User: What chemical problem does this site on the DUF402 domain-containing protein from Bacilli pose for a 71-residue minibinder?

Target: MVTMKYGSRSDWKRILERRYIESFVEEKSFKGHLTLLQMLKVTEPLHVTYGNTSLCIVDDGYYWMQYFPEKGHYSVTTMLDSEGHIIQWYIDICLRVGYNPDKGPWLDDLILDIVVLPDGQLIELDVDEFMIAKSENLLSESEVELATHEFNRLIEEISQQRFSLLTETARHFEELKKKLTSS

Starting binder: MSAMERRFYALLRRGFRAQRRGELDDIYDAFEAQFGHSPRGRRLLRRARRELRLNQFRQRRLAQRSGRRRQ

Computed backbone of the complex, before any changes:
């Protein structure tokens, strides 16, 4: 039984061969754990569809780079193709992040998610699921308030182009990719 | 209930079993293969994703509550 979502995706059977590294980053725009997962071989590609747009987010050679901020209630996964082109930024709203010595950084998911596409399109995910979980008392009043506040705050910052972490992702990726390949 | 709906519910039940065993990857592939090619099929696929997402969250919160009850 899985209680947390780990950046390593160690339990993910789709990934047949992988490289994985962790780093700790302390910069003005971000302080926390940063992971890079390279999916060298997978059993099958994985697609997601937003309206009429279908995106491949997993295939041979693809990367998922994930931010685990020490402050705030979110985690960002930058999904990149085998050539390093950004496919999307996937933002989990979470209660908290943490660290396991054996499995690496993790997040305690609160259902709500935000997707940002490279063209700037912003997509809100799982709002209905969040409301159902609330109605089933699976979330406390404080958790609902916290998740809703963070969700709305991030949407506003992204819409106003004030969420600077997204502008740093290409640089962070190149730095981590060098570490991944210099072993 | 239509043949498509019967296949959907059978696969959804298989998905719930796979979640309990941590073996969910193959289920998403099966849903896409069987339902991803028509508007009705895509509506069922979105419903399946919702049901599996909620069930995963329920199981996680149940596990957290059980951990709190232990001494």

Expert: The binder has to cover a surface of mixed charge with a greasy patch in it. The target's I111, I132, L138 and L139 lie among acids such as D113, D126, D128 and E129, while its loop from D11 to R14 carries both charges. The starting binder's helix 3 faces the acidic region, and helix 2 meets the loop. Every structure and binding effect here is a model's prediction, with no assay behind it.

User: I need a binder at least as good as the start. Does R53K with Q56L clear that bar?

Expert: Yes, it is predicted to surpass it. On helix 3, K53 keeps the arginine's salt bridges to the target's D113 and D126 and its backbone hydrogen bond to I111. It gives up the bridge to D109 but no longer sits near the target's positive K5. L56 rests on the target's T3, where glutamine had no steady partner. Either edit could explain the gain, and both enter the working design.

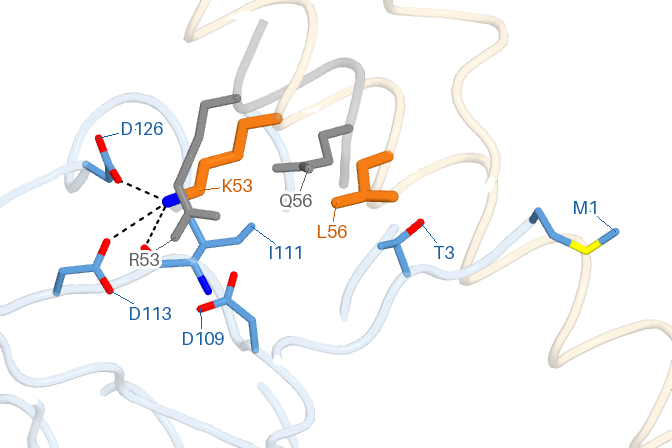
R53K and Q56L near the target's T3, I111, D113 and D126, with old side chains gray, new ones orange and target residues blue. Throughout, dashed lines are the polar contacts of just the one model drawn; the text goes by what most predictions agree on, which may be fewer bonds.

User: Are Q19K, R20N and D26N together expected to enhance or reduce affinity?

Expert: They are expected to enhance it. On helix 2, N26 hydrogen-bonds to the target backbone at both D11 and K13 and lies against W12, whereas aspartate reached only K13. An amide can donate hydrogen bonds as well as accept them, which may suit this loop. In the binder's own loop, K19 pairs backbone to backbone with the target's T3, and N20 holds D11 by a hydrogen bond instead of a salt bridge. All three carry forward, sharing the credit.

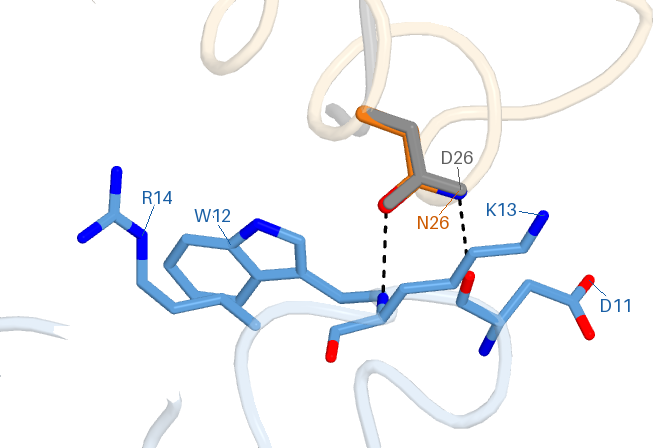
D26N beside the target's D11, W12, K13 and R14.

User: Sort N26E with R50E into a bin: stronger binder, weaker binder or no change.

Expert: A far weaker binder, by prediction. On helix 3, R50 bridged to the target's D128 and E129, but E50 puts a negative charge next to E129. E26 gains a salt bridge to the target's K13 while losing the backbone hydrogen bonds. Both changes plausibly cost something, and the working design stays as it is.

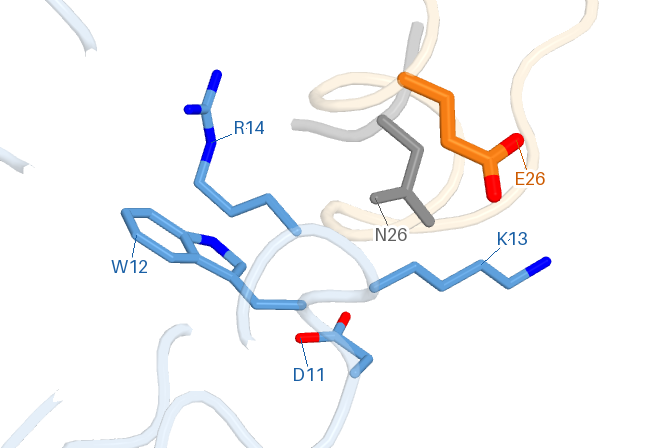
N26E with the target's loop from D11 to R14.

User: Is the mutant with D29E, R50K and Q59S a gain in affinity?

Expert: No, predicted affinity falls. K50 keeps the charge yet loses both salt bridges, suggesting that arginine's reach and broad tip matter. On helix 2, E29 still bridges to the target's R14, but trades a hydrogen bond to W12 for one to T43 and approaches the acidic E44. S59 only grazes the target's V2, which glutamine lay against.

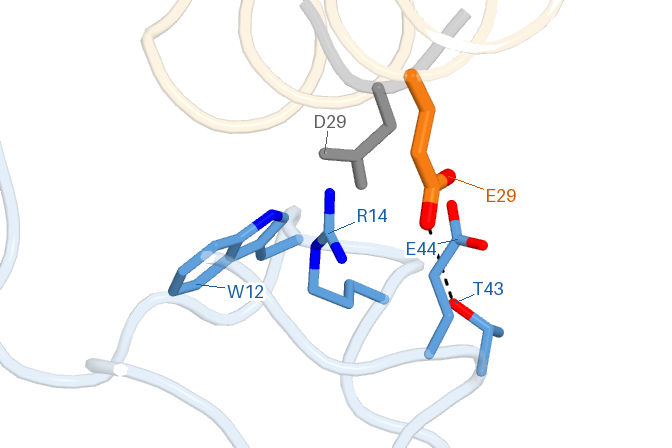
D29E among the target's W12, R14, T43 and E44.

User: What would you expect from R21Q with L54Y?

Expert: Much weaker binding, likely. The model cannot place this mutant reliably, so only the old contacts are informative. The binder's R21 leaned on the target's K5 despite their like charges, and L54 sat against E129 and I132. Tyrosine may be too bulky there, though R21Q could also be responsible.

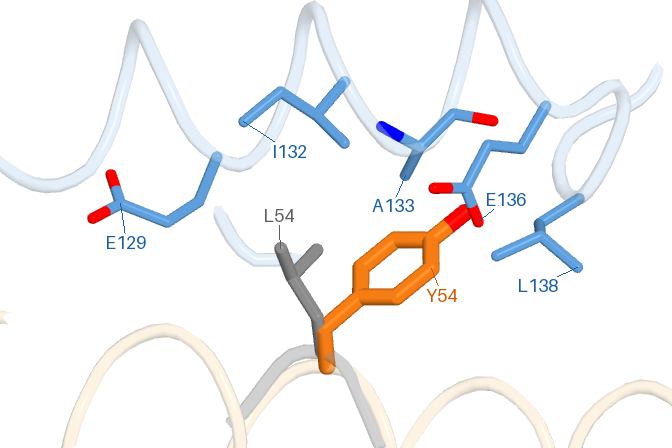
L54Y overlaid on the earlier design's pose, near the target's E129, I132 and A133.

User: Does the mutant with E23A, D29N and R50E at least match the working design?

Expert: No, it is predicted to fall far short. E50 again faces like charges, here the target's D126 and E129, and N29 reduces the salt bridge with R14 to a hydrogen bond. The binder's E23 had little contact to lose. The binder shifts, and its N26 loses the backbone hydrogen bonds. Both mutants containing R50E fare badly, consistent with repulsion, although neither isolates it.

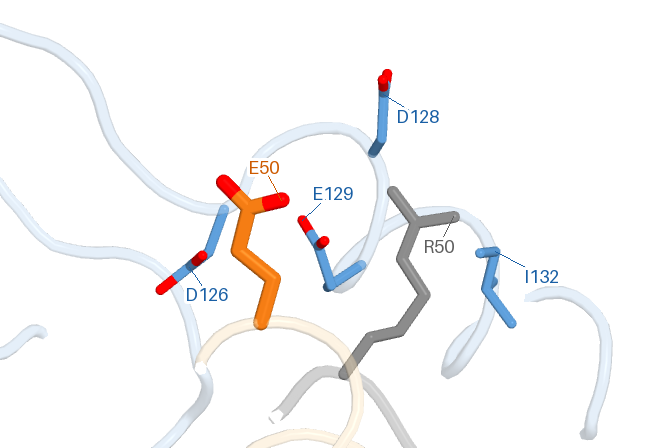
R50E near the target's D126, D128, E129 and I132.

User: Should D29K with Q64W enhance affinity or reduce it?

Expert: It is expected to reduce it sharply, and no trustworthy pose emerges. Lysine would put a positive charge where aspartate paired with the target's R14. Tryptophan replaces a helix 3 glutamine that hydrogen-bonded to the target's D108. The charge reversal is a plausible culprit, but the two effects cannot be separated.

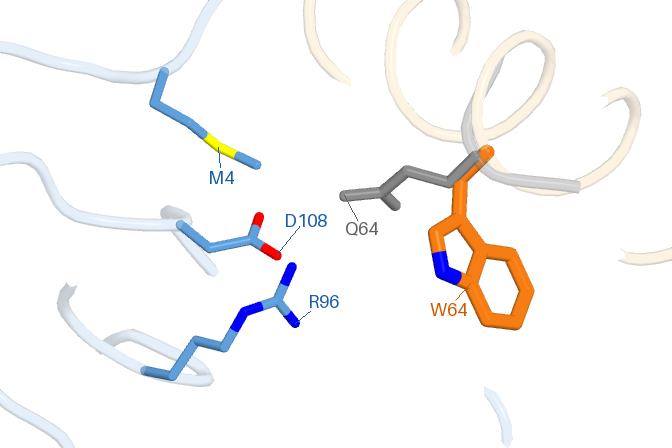
Q64W overlaid on the earlier design's pose, with the target's M4, R96 and D108.

User: Stronger, weaker or unchanged for K19Y with L54E?

Expert: Much weaker in the prediction, with the binder's placement uncertain. L54E would set a carboxylate against the target's hydrophobic I132 and acidic E129, a poor match for either. K19 met the target's T3 through its backbone, so that contact says little about what tyrosine does.

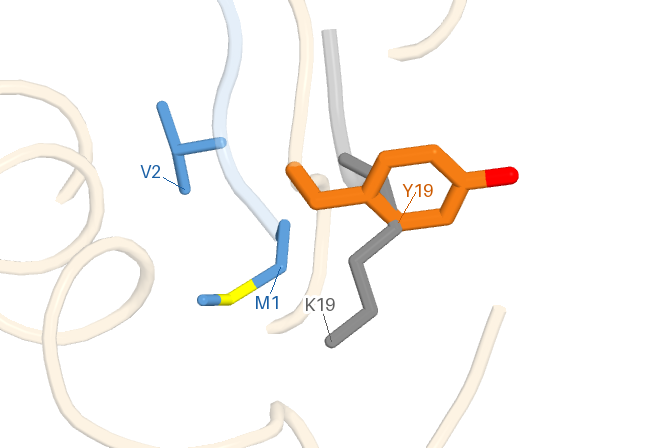
K19Y overlaid on the earlier design's pose, beside the target's M1 and V2.

User: Do N20H and D25Y together improve affinity?

Expert: No, they are predicted to reduce it. H20 merely brushes the target's T3 and D11, losing asparagine's hydrogen bond to D11. On helix 2, Y25 keeps the contact with the target's W12 and adds R9. The extra surface apparently does not make up for the lost polar contact.

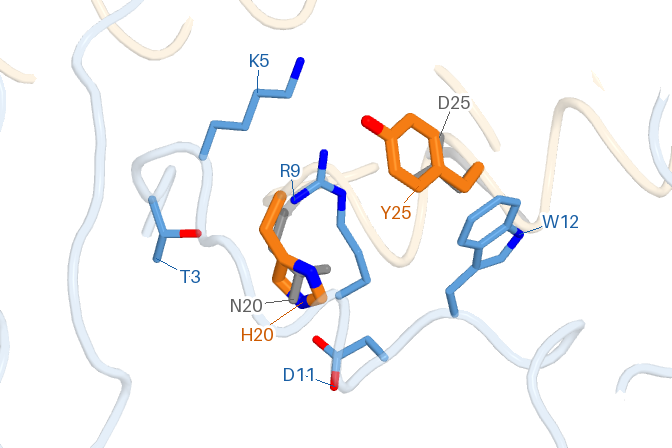
D25Y and N20H near the target's T3, R9, D11 and W12.

User: What would you expect if D25N and N26F were applied?

Expert: Weaker binding, likely. N25 rests on the target's W12 just as aspartate did, while F26 finds no lasting partner. A phenyl ring cannot replace the amide's hydrogen bonds to the target backbone at D11 and K13, so position 26 is the likelier cause.

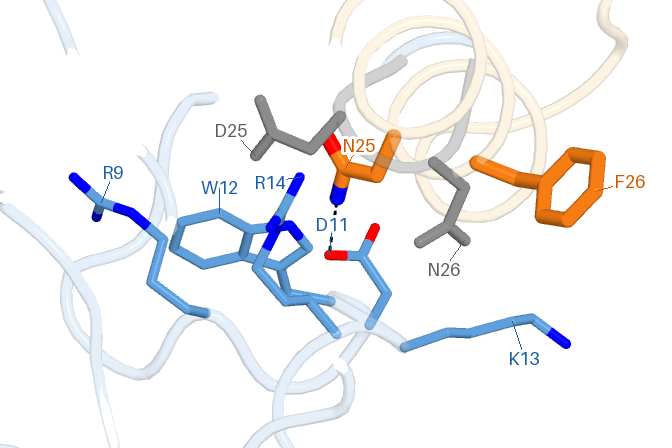
N26F and D25N beside the target's R9, D11, W12 and K13.

User: Is K53S with R61E at least as good as the working design?

Expert: No, it is predicted to be far worse, and the binder adopts a different pose. S53 loses all of lysine's contacts, including the bridges to the target's D113 and D126. E61 loses arginine's bridge to the target's E143 and its backbone hydrogen bond to L138. Stripping positive charge from helix 3 probably suits this acidic surface poorly.

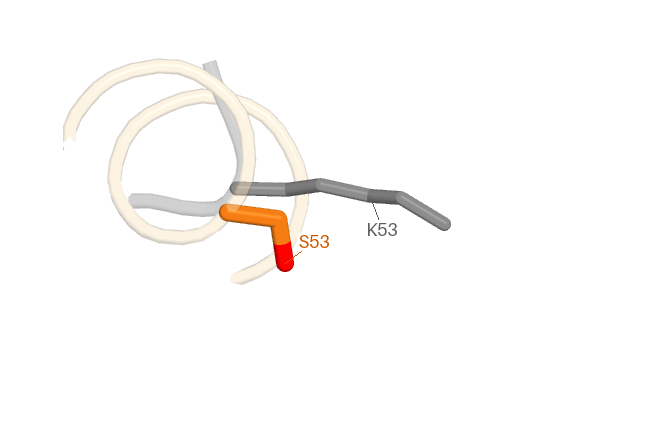
K53S with the old binder overlaid on the new pose, where no target residue is near enough to draw.

User: Are N20R, E32Y and Q64E together expected to be enhancing or reducing?

Expert: Expected to be enhancing. On helix 2, E32 had no steady contact, but Y32 lies against the target's E44 and L46 and hydrogen-bonds to the H47 backbone. R20 restores a salt bridge to the target's D11. E64 looks less helpful, losing the bond to D108 and sitting near the acidic E143. The pose shifts, bringing the binder's L54 onto A133 and F57 onto T3, while K53 leaves I111. No single edit can claim the gain, and all three join the working design.

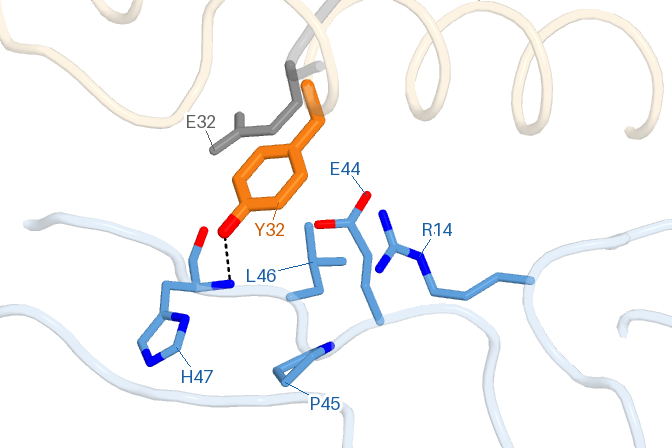
E32Y beside the target's E44, P45, L46 and H47.

User: Which bin takes F57H with R61Q: stronger, weaker or no change?

Expert: Weaker by a wide margin, as modelled, with no dependable pose. The binder's F57 covered the target's I111, L138 and L139, along with T3 and D109. Histidine is smaller and more polar, so it probably fills that patch poorly. R61 has little to lose, since in the working design it only skims the target's N137.

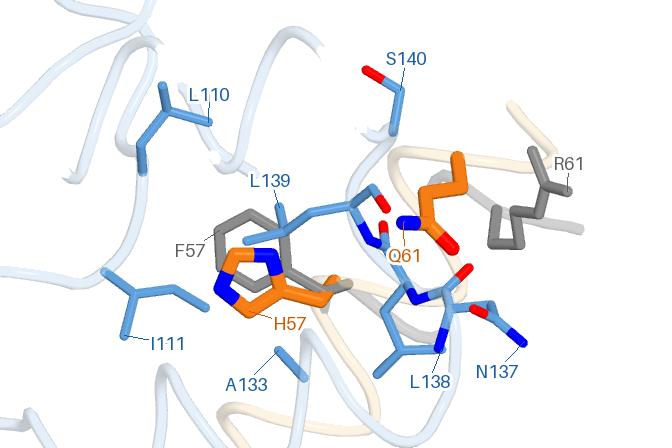
F57H and R61Q overlaid on the earlier design's pose, near the target's I111, N137, L138 and L139.

User: Is the combination of R21L, D29A and R60F a gain in affinity?

Expert: No, predicted affinity drops steeply, and the model settles on no convincing placement. D29 bonded to the target's W12 and R14, and R60 on helix 3 bridged to E143 and hydrogen-bonded to the L138 backbone. Nonpolar side chains can do none of that. R21 also lay against the target's M4 and K5, so any of the three may contribute.

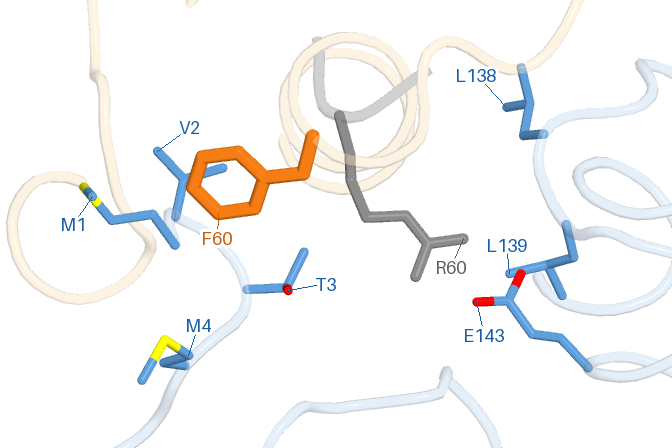
R60F overlaid on the earlier design's pose, near the target's T3, L138 and E143.

User: What should happen with L56A, F57Q and R61G?

Expert: Expect much weaker binding, again without a reliable pose. Alanine shortens the side chain that touched the target's V2, glutamine replaces the ring on the hydrophobic patch, and glycine may loosen helix 3. Both polar replacements of F57 accompany large predicted losses, which points to that ring, though neither comes alone.

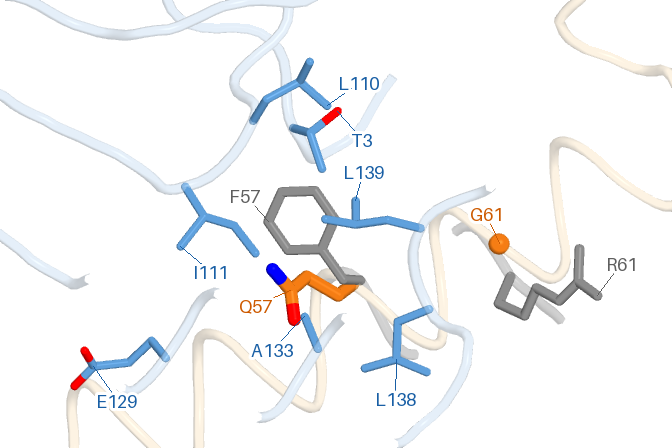
F57Q and R61G overlaid on the earlier design's pose, near the target's I111, L138 and L139.

User: Does the mutant with F16M, K19Q and Y32D hold level with the working design?

Expert: No, it is predicted to fall well below it. D32 loses tyrosine's contacts with the target's E44, L46 and H47, and the pose shifts. An acid may be unwelcome near E44. Position 16 on helix 1 has no steady target contact either way, and position 19 still just grazes V2, so contacts cannot say what those edits do.

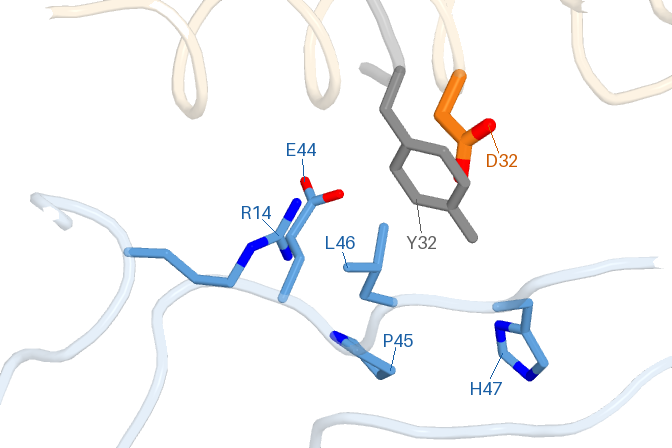
Y32D near the target's E44, L46 and H47.

User: Would Y32N, A33K and R61Q together enhance or reduce affinity?

Expert: They are expected to do neither, so the working design stands. N32 keeps only a faint contact with the target's L46, K33 skims E44 as alanine did, and Q61 gains a hydrogen bond to the N137 backbone. Tyrosine thus appears dispensable, unless the other edits compensate. The tolerance of R61Q here also points to F57H as the cause of that pair's loss.

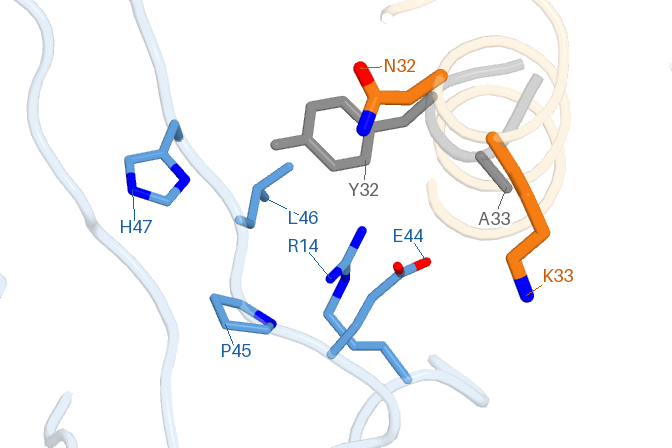
Y32N and A33K near the target's R14, E44 and L46.

User: Which design is best overall, and what does this target want from a binder?

Expert: The best carries Q19K, D26N, E32Y, R53K, Q56L and Q64E, with position 20 back at arginine. Its predicted binding is far better than the start's, and its modelled interface is confident.

Final binder: MSAMERRFYALLRRGFRAKRRGELDNIYDAFYAQFGHSPRGRRLLRRARRELKLNLFRQRRLAERSGRRRQ

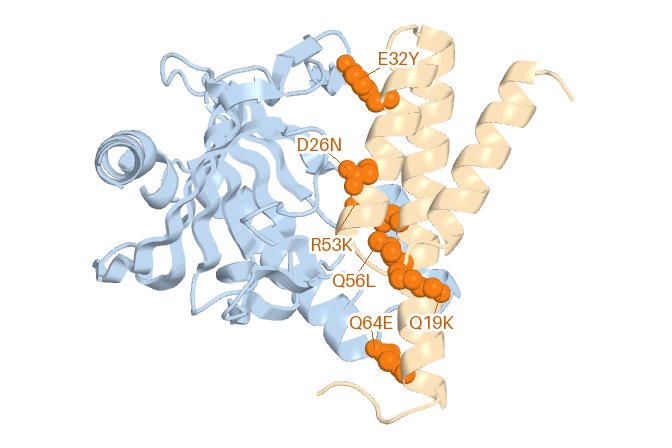
The final complex, with the target pale blue, the binder pale orange and side chains that differ from the start as orange spheres.

Most edits come in groups, so the preferences are inferences. On helix 3, the predictions favor a hydrophobic center: F57 on the target's I111, L138 and L139, and L54 on I132 and A133. Positive side chains surround it, with R50 pairing with the target's D128 and E129, K53 with D113 and D126, R58 with E136, and R60 with E143.

At the target's loop, they favor the binder's R20 or N20 bonding to D11, an amide at 26 for the backbone, and aspartate at 29 for W12 and R14. Positions 32 and 61 look more flexible, both accepting a neutral amide.

The predictions argue against acids at binder positions 32, 50 and 54, a bulky ring at 26 or 54, polar replacements for F57, and removing the charges at 29, 53 or 60.